# Substitutions in a minibinder against a putative actinomycete kinase

The binder covers a mixed surface on a putative kinase from Actinomycetes. Exposed hydrophobic side chains lie among charged and polar groups, on helices and the loops beside them. Every structure and outcome described here is computed, and none comes from a binding measurement.

Target sequence: MANGAARLVVFAGLPGSGKTTVARVLADEIGATFLRIDTIEAAIVSTLTPFEGNPVGYVAAAWVAEDQLRGGRAVVVDACNNLEIARKTWTDLAHRTGVPLRWVEVVCSDPVRHRERVQARTPDWPGQGNPTWAQVRARPWEPFTEPRILVDTIDTVETLVADIRRKLHED

Starting binder, 81 residues: SVEEIIEEIKKMDSKKLKSLMLYMADVMITKFGVDVEDIDMEKVNAGDKDYMLEQLEELINSGQIEKFKFYFKYFIKEAKQ

Backbone model:
């Protein structure tokens, strides 16, 4: 049972993959603190100039996550994590806090559905930008070298979260 | 300074340069909404150091260095551990 046991579960996936939906349901079910990098960045952009916020979302989230982990709480991180430099944020955090880290990579293997999700997206907060499908396709993606749980959102959220939870318990 | 950034970039091996190129491309897409179609991804993926250095130096020397300064500094810091 993850209740009262600090651990770090970090999601990775392109915009429109369904990543946030899966991550949020998982966090609710295991009682973890849910940290969404896009939310933090949107808040910063709403109050500061847009081009000066890099990489503040990841750094701020890591500082908040550290407080939560050291307080004995589980944390679920929702971010793109497409590049090793972004992923290093979380491996460094896990190392300095001594908590277990699990990666969850989320894909949408149906390109038509993926495009439709990107194009239909409504911003969650004022000032939150929506990427175009061309921008999503152009995003660089470094293959994972670490072990990860790979899920595909052609399946239902319930099925995916159950699979993730089972694999978290197998540790 | 810009000069310090250039010197750090010139010291990088092909792996670090590739990582920096990917990072800067992602920054350009996500933070500045720019098109990166002019980047030859075959050369980047192949680890062509001379190509990557030329592209990064052109970006630095474009007169837009201040908008990219924090991103370069952050990458360099993290690459050193």
């Amino acid at each position: 049972m993850a209740n009262g046991a600090a651990r770090l579960v970090v999601f990775a996936g392109l915009p429109g993959s369904g990543k946030t939906t899966v991550a949020r349901v998982l966090a609710d079910e295991i009682g973890a603190t849910f940290l969404r990098i896009d939310t933090i960045e949107a808040a910063i952009v709403s109050t500061l100039t847009p081009f000066e916020g890099n990489p503040v979302g990841y750094v701020a989230a890591a500082w908040v996550a550290e407080d939560q982990l050291r307080g004995g709480r589980a944390v679920v991180v929702d971010a793109c994590n497409n590049l090793e430099i972004a992923r290093k944020t979380w491996t460094d955090l896990a190392h300095r806090t001594g908590v277990p880290l699990r990666w969850v990579e989320v894909v949408c293997s149906d390109p038509v559905r993926h495009r439709e999700r990107v194009q239909a997206r409504t911003p969650d907060w004022p000032g939150q930008g929506n990427p175009t499908w061309a921008q999503v396709r152009a995003r660089p993606w470094e293959p994972f070298t670490e072990p990860r749980i790979l899920v595909d959102t052609i399946d239902t959220v319930e099925t995916l979260v159950a699979d993730i939870r089972r694999k978290l318990h197998e540790d | 300074s810009v000069e310090e950034i250039i010197e750090e970039i010139k010291k990088m091996d092909s792996k670090k340069l590739k990582s920096l190129m990917l990072y800067m491309a992602d920054v350009m897409i996500t933070k500045f909404g720019v098109d990166v179609e002019d980047i030859d991804m075959e050369k980047v993926n192949a680890g062509d150091k001379d190509y990557m250095l030329e592209q990064l130096e052109e970006l630095i020397n474009s007169g837009q260095i201040e908008k990219f300064k924090f991103y370069f500094k952050y990458f360099i810091k993290e690459a050193k551990q």

Binder helix 2 lies against target N82, L83, I85 and the stretch from Q135 to E142, and also reaches target E41. Binder helix 5 meets the target loop around N54 and P55, along with the helix bearing I85 and K88. Each trial is made on the template, the best design so far, and compared with it. Substitutions are always in the binder, and target residues are identified as such.

## 1. D50->E and I60->V

Both residues sit in helix 4, and neither has a lasting contact with the target. The variant scores above the starting design and becomes the template. E50 keeps the negative charge and V60 is a smaller branched hydrophobe, but neither engages the target, so the contacts do not explain the gain.

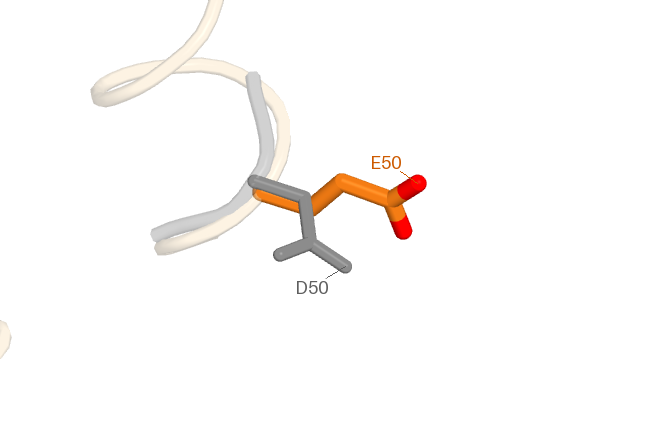
D50->E, with no target residue near enough to draw; close-ups show the old side chain in gray, the new one in orange and target residues in blue. Dashes in these pictures mark polar contacts in a single prediction; a bond that most other predictions lack is treated as absent in the text.

## 2. Y23->L and Y74->D

Y23 in helix 2 rests against target L83 and I85, while Y74 in helix 5 covers target P55 and I85. Predicted affinity is much lower. L23 keeps the same partners and K31 gains contact with target G53, but D74 makes no persistent contact. A short carboxylate is probably a poor replacement for a ring over nonpolar surface, although the smaller residue at 23 may also contribute.

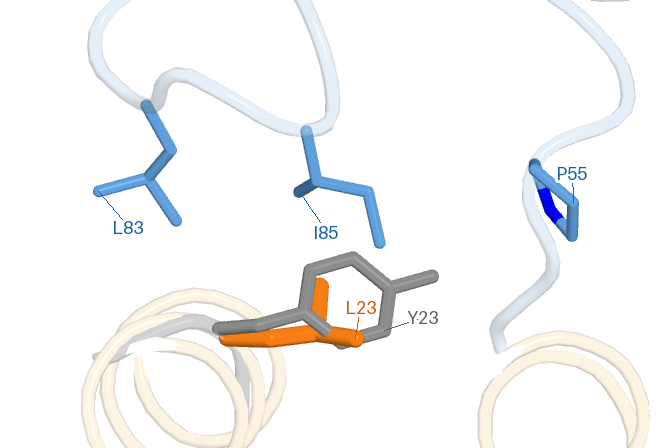
Y23->L with target P55, L83 and I85.

## 3. A25->S and D38->S

A25 in helix 2 and D38 in a loop both lack stable target contacts. The pair scores below the template. Neither serine engages the target, although V36 now meets target A138 and Y71 hydrogen-bonds to the backbone of target G53. These contacts do not account for the loss; serine's weaker preference for helices is one possible cause at position 25.

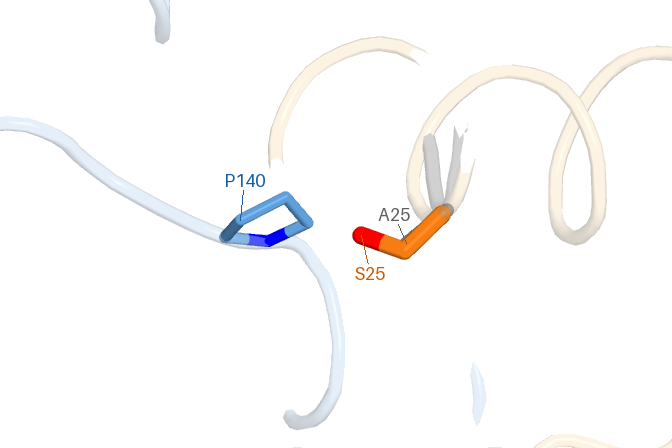
A25->S with target P140.

## 4. L22->K and Y23->I

In helix 2, L22 nestles against target L83, P140 and E142, and Y23 against target L83 and I85. This variant scores far below the template. Both new residues keep these partners, and K22 adds a salt bridge to target E142. Elsewhere, K31, F32 and F70 gain contacts along target F51 to P55, while D26, Y71 and Y74 lose contact with target L83, N54 and P55, respectively. The salt bridge apparently cannot offset the altered packing.

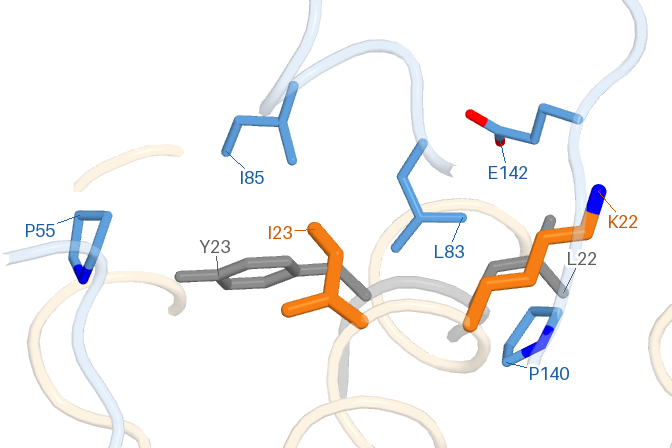
L22->K and Y23->I with target P55, L83, I85, P140 and E142.

## 5. Y23->E and D26->M

Y23 lies over target L83 and I85. One turn along helix 2, D26 hydrogen-bonds to target N82, forms a salt bridge with target R139 and touches target L83 and P140. Predicted affinity is far lower, and the binder cannot be placed reliably. Plausibly both changes are mismatched, since glutamate brings charge to a hydrophobic patch and methionine cannot pair with arginine as a carboxylate does.

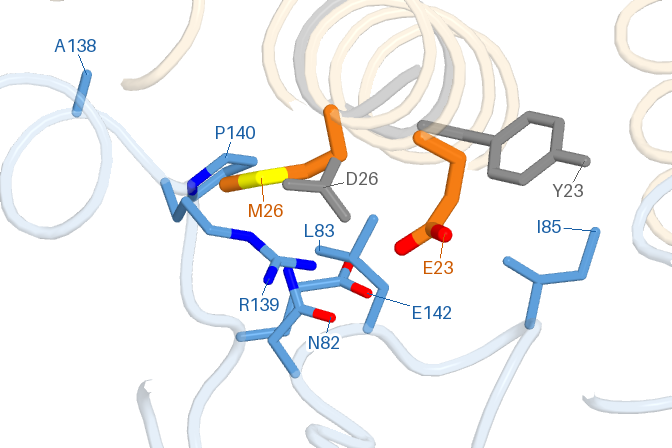
D26->M and Y23->E, with the variant overlaid on the earlier design's pose, beside target N82, L83, I85, A138, R139, P140 and E142.

## 6. K31->R and Y74->I

K31 in helix 2 forms a salt bridge with target E41, and Y74 spans target P55 and I85. The result scores well below the template, by a large margin. R31 preserves the bridge, while I74 touches target N54 and P55 but misses I85. Y23 also leaves target I85, D26 leaves target L83, and E78 loses its salt bridge to target K88. Hydrophobicity alone seems insufficient at position 74, though R31 may share the cost.

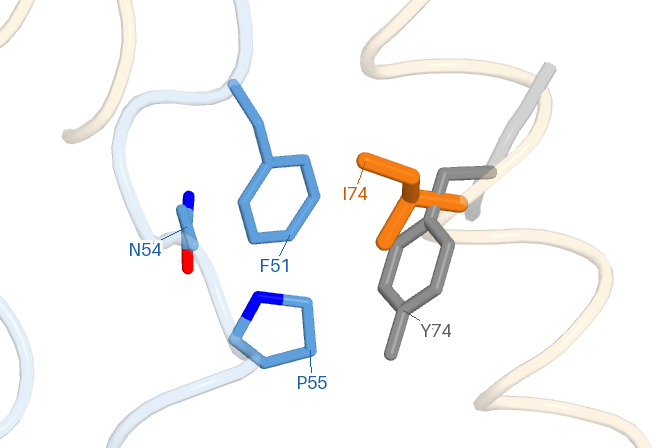
Y74->I, with the old binder overlaid on the new pose, beside target F51, N54 and P55.

## 7. D26->N and Y74->F

D26 makes polar contacts with target N82 and R139, and Y74 lies across target P55 and I85. With both replaced, predicted affinity is much lower and the binding arrangement is uncertain. Each change nearly preserves shape, one removing a charge and the other a hydroxyl. Losing the salt bridge to target R139 is a likely cause, but the hydroxyl may matter too.

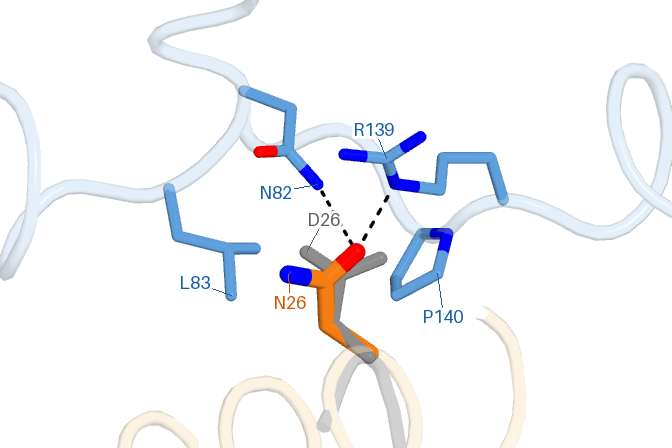
D26->N with target N82, L83, R139 and P140.

## 8. Y74->E and E78->H

Y74 covers target P55 and I85. E78, a turn further along helix 5, touches target I85 and pairs with target K88, but lies near the like charge of target D92. The variant scores far below the template. E74 has no lasting contact, H78 retains only target I85, and Y71 loses target N54. As with aspartate, an acid at 74 seems unable to cover the nonpolar surface, and the missing salt bridge may add to the loss.

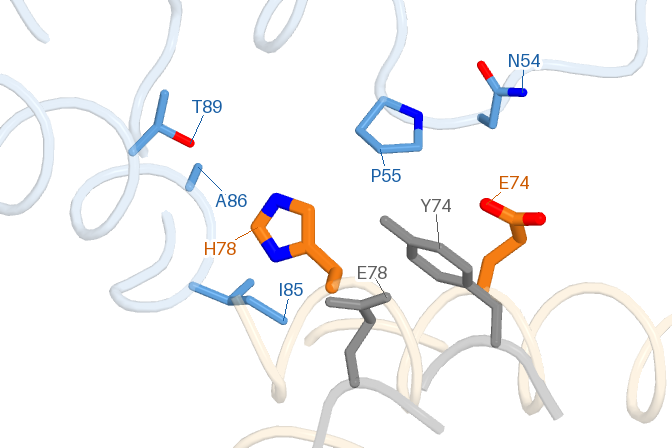
E78->H and Y74->E, with the old binder overlaid on the new pose, beside target N54, P55, I85, A86 and T89.

## 9. K31->R and E78->S

K31 pairs with target E41, and E78 sits by target I85, K88 and D92. Predicted affinity is lower than the template's. R31 again keeps its salt bridge, S78 touches only target I85, and F70 gains target P55. The attraction to target K88 may be worth more than relief from the repulsion of target D92, although the effect of R31 is not isolated.

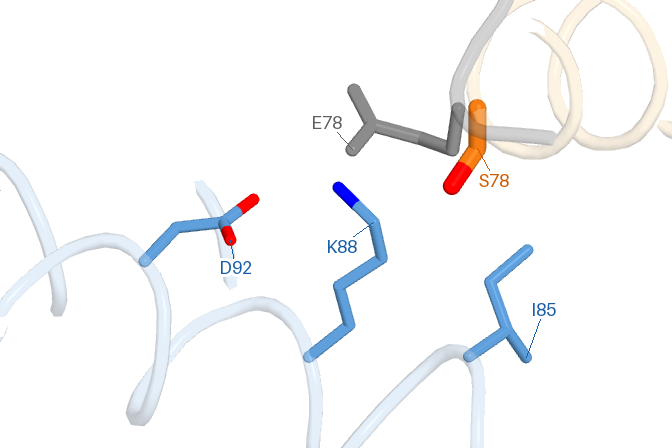
E78->S with target I85, K88 and D92.

## 10. Y71->F and Q81->G

In the template, Y71 of helix 5 lies against target G53 and N54 and hydrogen-bonds to the N54 backbone. The terminal Q81 grazes target K88 and D92. The variant scores far below the template. F71 only brushes target G53, G81 loses contact, and the binder shifts. L22, D26 and Y74 part from target P140, L83 and I85, respectively. The tyrosine hydroxyl probably helps fix the binder's position by bonding to the loop.

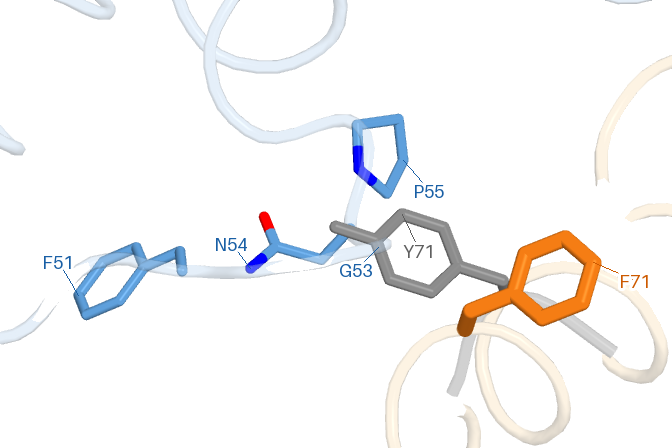
Y71->F with target F51, G53, N54 and P55.

## 11. F75->Y and Q81->G

F75 in helix 5 rests on target I85, and Q81 lightly contacts target K88 and D92. Predicted affinity is lower. Y75 still meets target I85, and G81 just reaches target K88, so the contacts explain little. The added hydroxyl may suit this nonpolar site poorly, or glycine may loosen the end of the chain.

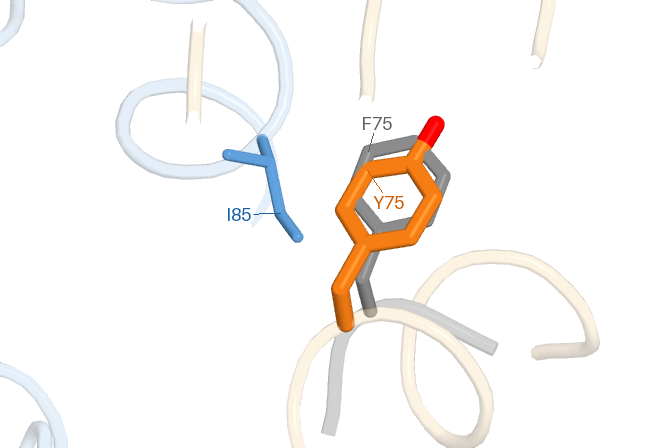
F75->Y with target I85.

## 12. D26->E and F75->S

D26 engages target N82, L83, R139 and P140, while F75 covers target I85. This combination scores far below the template and yields no dependable placement. Glutamate keeps the charge but extends it by a methylene, which may spoil the fit between target N82 and R139. Serine also removes a ring from the hydrophobic patch, so either change could be responsible.

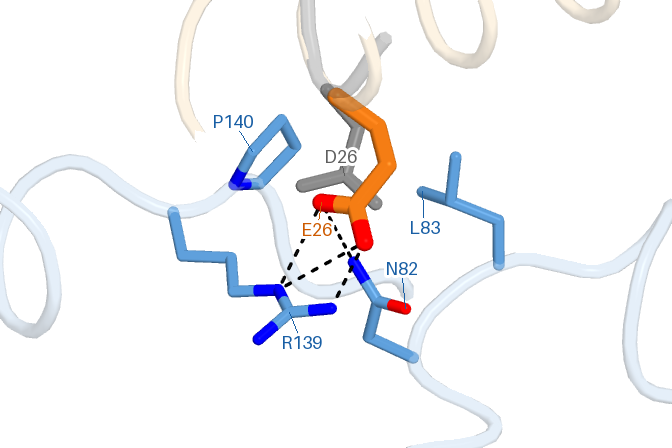
D26->E with target N82, L83, R139 and P140.

## 13. F70->N and Y71->L

F70 in helix 5 lies against target E52 and G53, and Y71 against target G53 and N54, bonding to the latter's backbone. Predicted affinity is lower with these substitutions. N70 hydrogen-bonds to target E52, but L71 keeps only target G53. V27 gains target G53, D26 loses target L83, and E78 moves away from target D92. The new hydrogen bond apparently does not make up for the one tyrosine supplied.

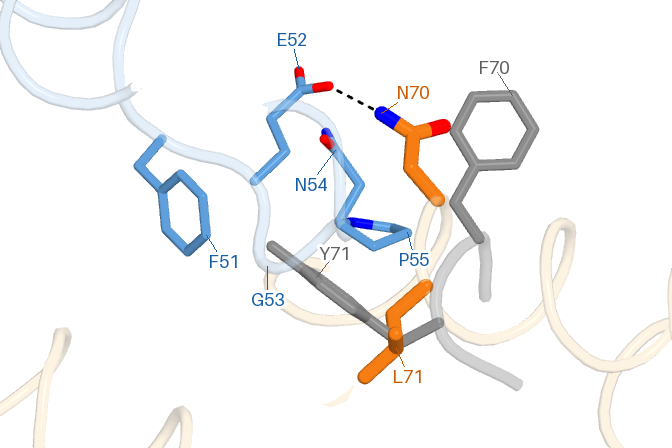
Y71->L and F70->N with target F51, E52, G53, N54 and P55.

## 14. F68->L and F70->H

F68 in helix 5 has no persistent target contact, whereas F70 touches target E52 and G53. The variant scores above the template and replaces it. L68 makes no firm contact, H70 now lies against target N54, and Y74 gains target V59. A smaller, more polar ring may suit this loop and let helix 5 settle closer, though L68 could contribute from within the binder.

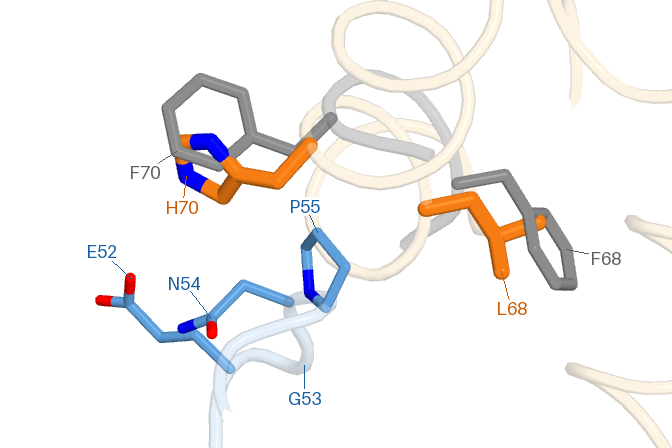
F70->H and F68->L with target E52, G53, N54 and P55.

## 15. T30->S and Q55->I

T30 in helix 2 touches target R139, and binder Q55 in helix 4 has no stable target contact. Predicted affinity is higher, and both substitutions are carried forward. S30 still touches target R139, while I55 stays out of the interface. D26 now packs against target R139 as well as pairing with it, and the backbone of binder G33 hydrogen-bonds to target Q135. Removing a methyl group may allow a closer approach, but an indirect effect of I55 remains possible.

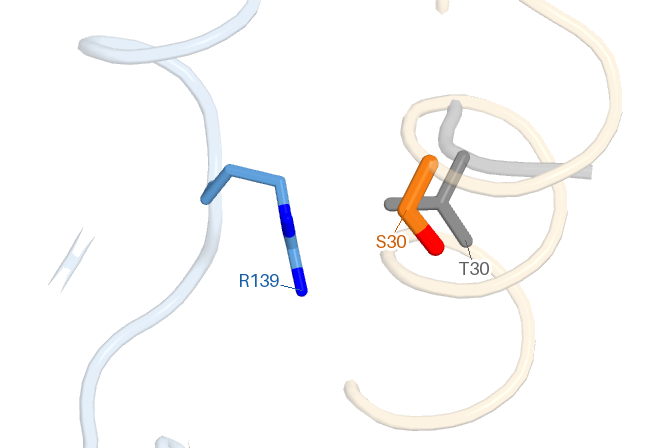
T30->S with target R139.

## 16. L68->T and Y71->I

L68 grazes target E52 in the current template. Y71 lies along target G53, N54 and P55, with its hydrogen bond to the N54 backbone. The pair scores far below the template. T68 loses contact, I71 retains only target G53, and the binder moves. Y23 and V27 reach target G53, with Y23 bonding to its backbone, while L22 loses target P140 and D26 loses packing with target L83 and R139. This again suggests that Y71 anchors the arrangement.

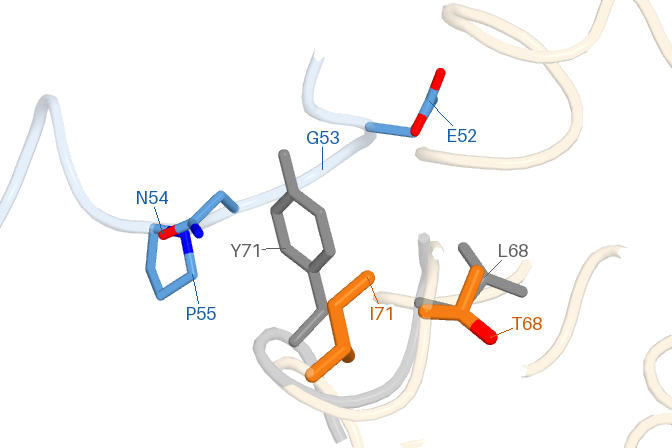
Y71->I and L68->T with target E52, G53, N54 and P55.

## 17. H70->M and Y74->M

H70 rests against target N54, and Y74 spans target P55, V59 and I85. Predicted affinity is much lower. M70 only skims target G53 and P55, and M74 keeps target P55 alone. The hydrogen bonds from G33 to target Q135 and from Y71 to target N54 both disappear. Flexible methionines probably reproduce the broad faces of the rings poorly.

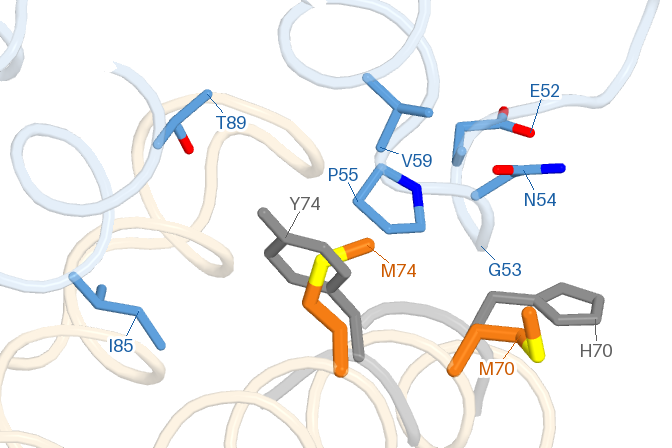
Y74->M and H70->M with target E52, G53, N54, P55, V59, I85 and T89.

## The resulting design

The best design comes from trial 15 and carries T30->S, D50->E, Q55->I, I60->V, F68->L and F70->H. It scores far above the starting binder, and its interface is predicted with confidence.

Final binder: SVEEIIEEIKKMDSKKLKSLMLYMADVMISKFGVDVEDIDMEKVNAGDKEYMLEILEELVNSGQIEKLKHYFKYFIKEAKQ

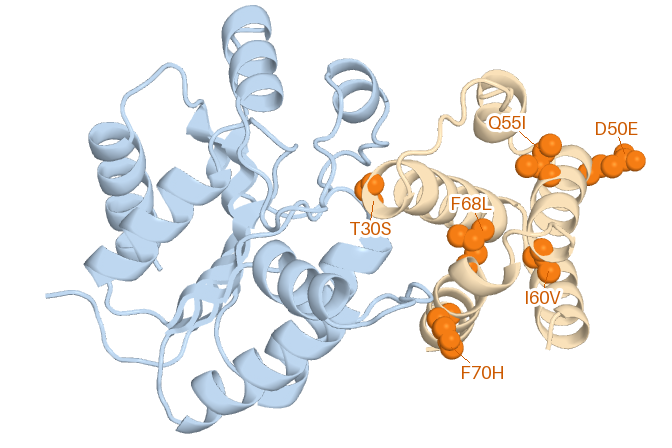
The whole final complex, with the target in pale blue, the binder in pale orange and the side chains that differ from the start as orange spheres.

## What the predictions favor on this target

Because substitutions come in pairs, preferences at single positions are inferences. On helix 2, the predictions favor hydrophobic L22 against target L83 and P140, aromatic Y23 over target L83 and I85, and the short carboxylate of D26 between target N82 and R139. I29 covers target Q135, A138 and R139, a small serine fits at 30, and K31 supplies a positive charge for target E41.

On helix 5, they favor histidine at 70 beside target N54, and tyrosine at 71 for its hydrogen bond to that loop's backbone. Y74 spans target P55, V59 and I85, F75 adds nonpolar cover for target I85, and acidic E78 pairs with target K88.

The predictions weigh against charges on the hydrophobic patch, changes to the length or charge of D26, and replacement of the tyrosines at 23, 71 and 74, even by phenylalanine at the latter two. The modelled gains all leave these central residues intact and change positions at the rim of the interface or away from it.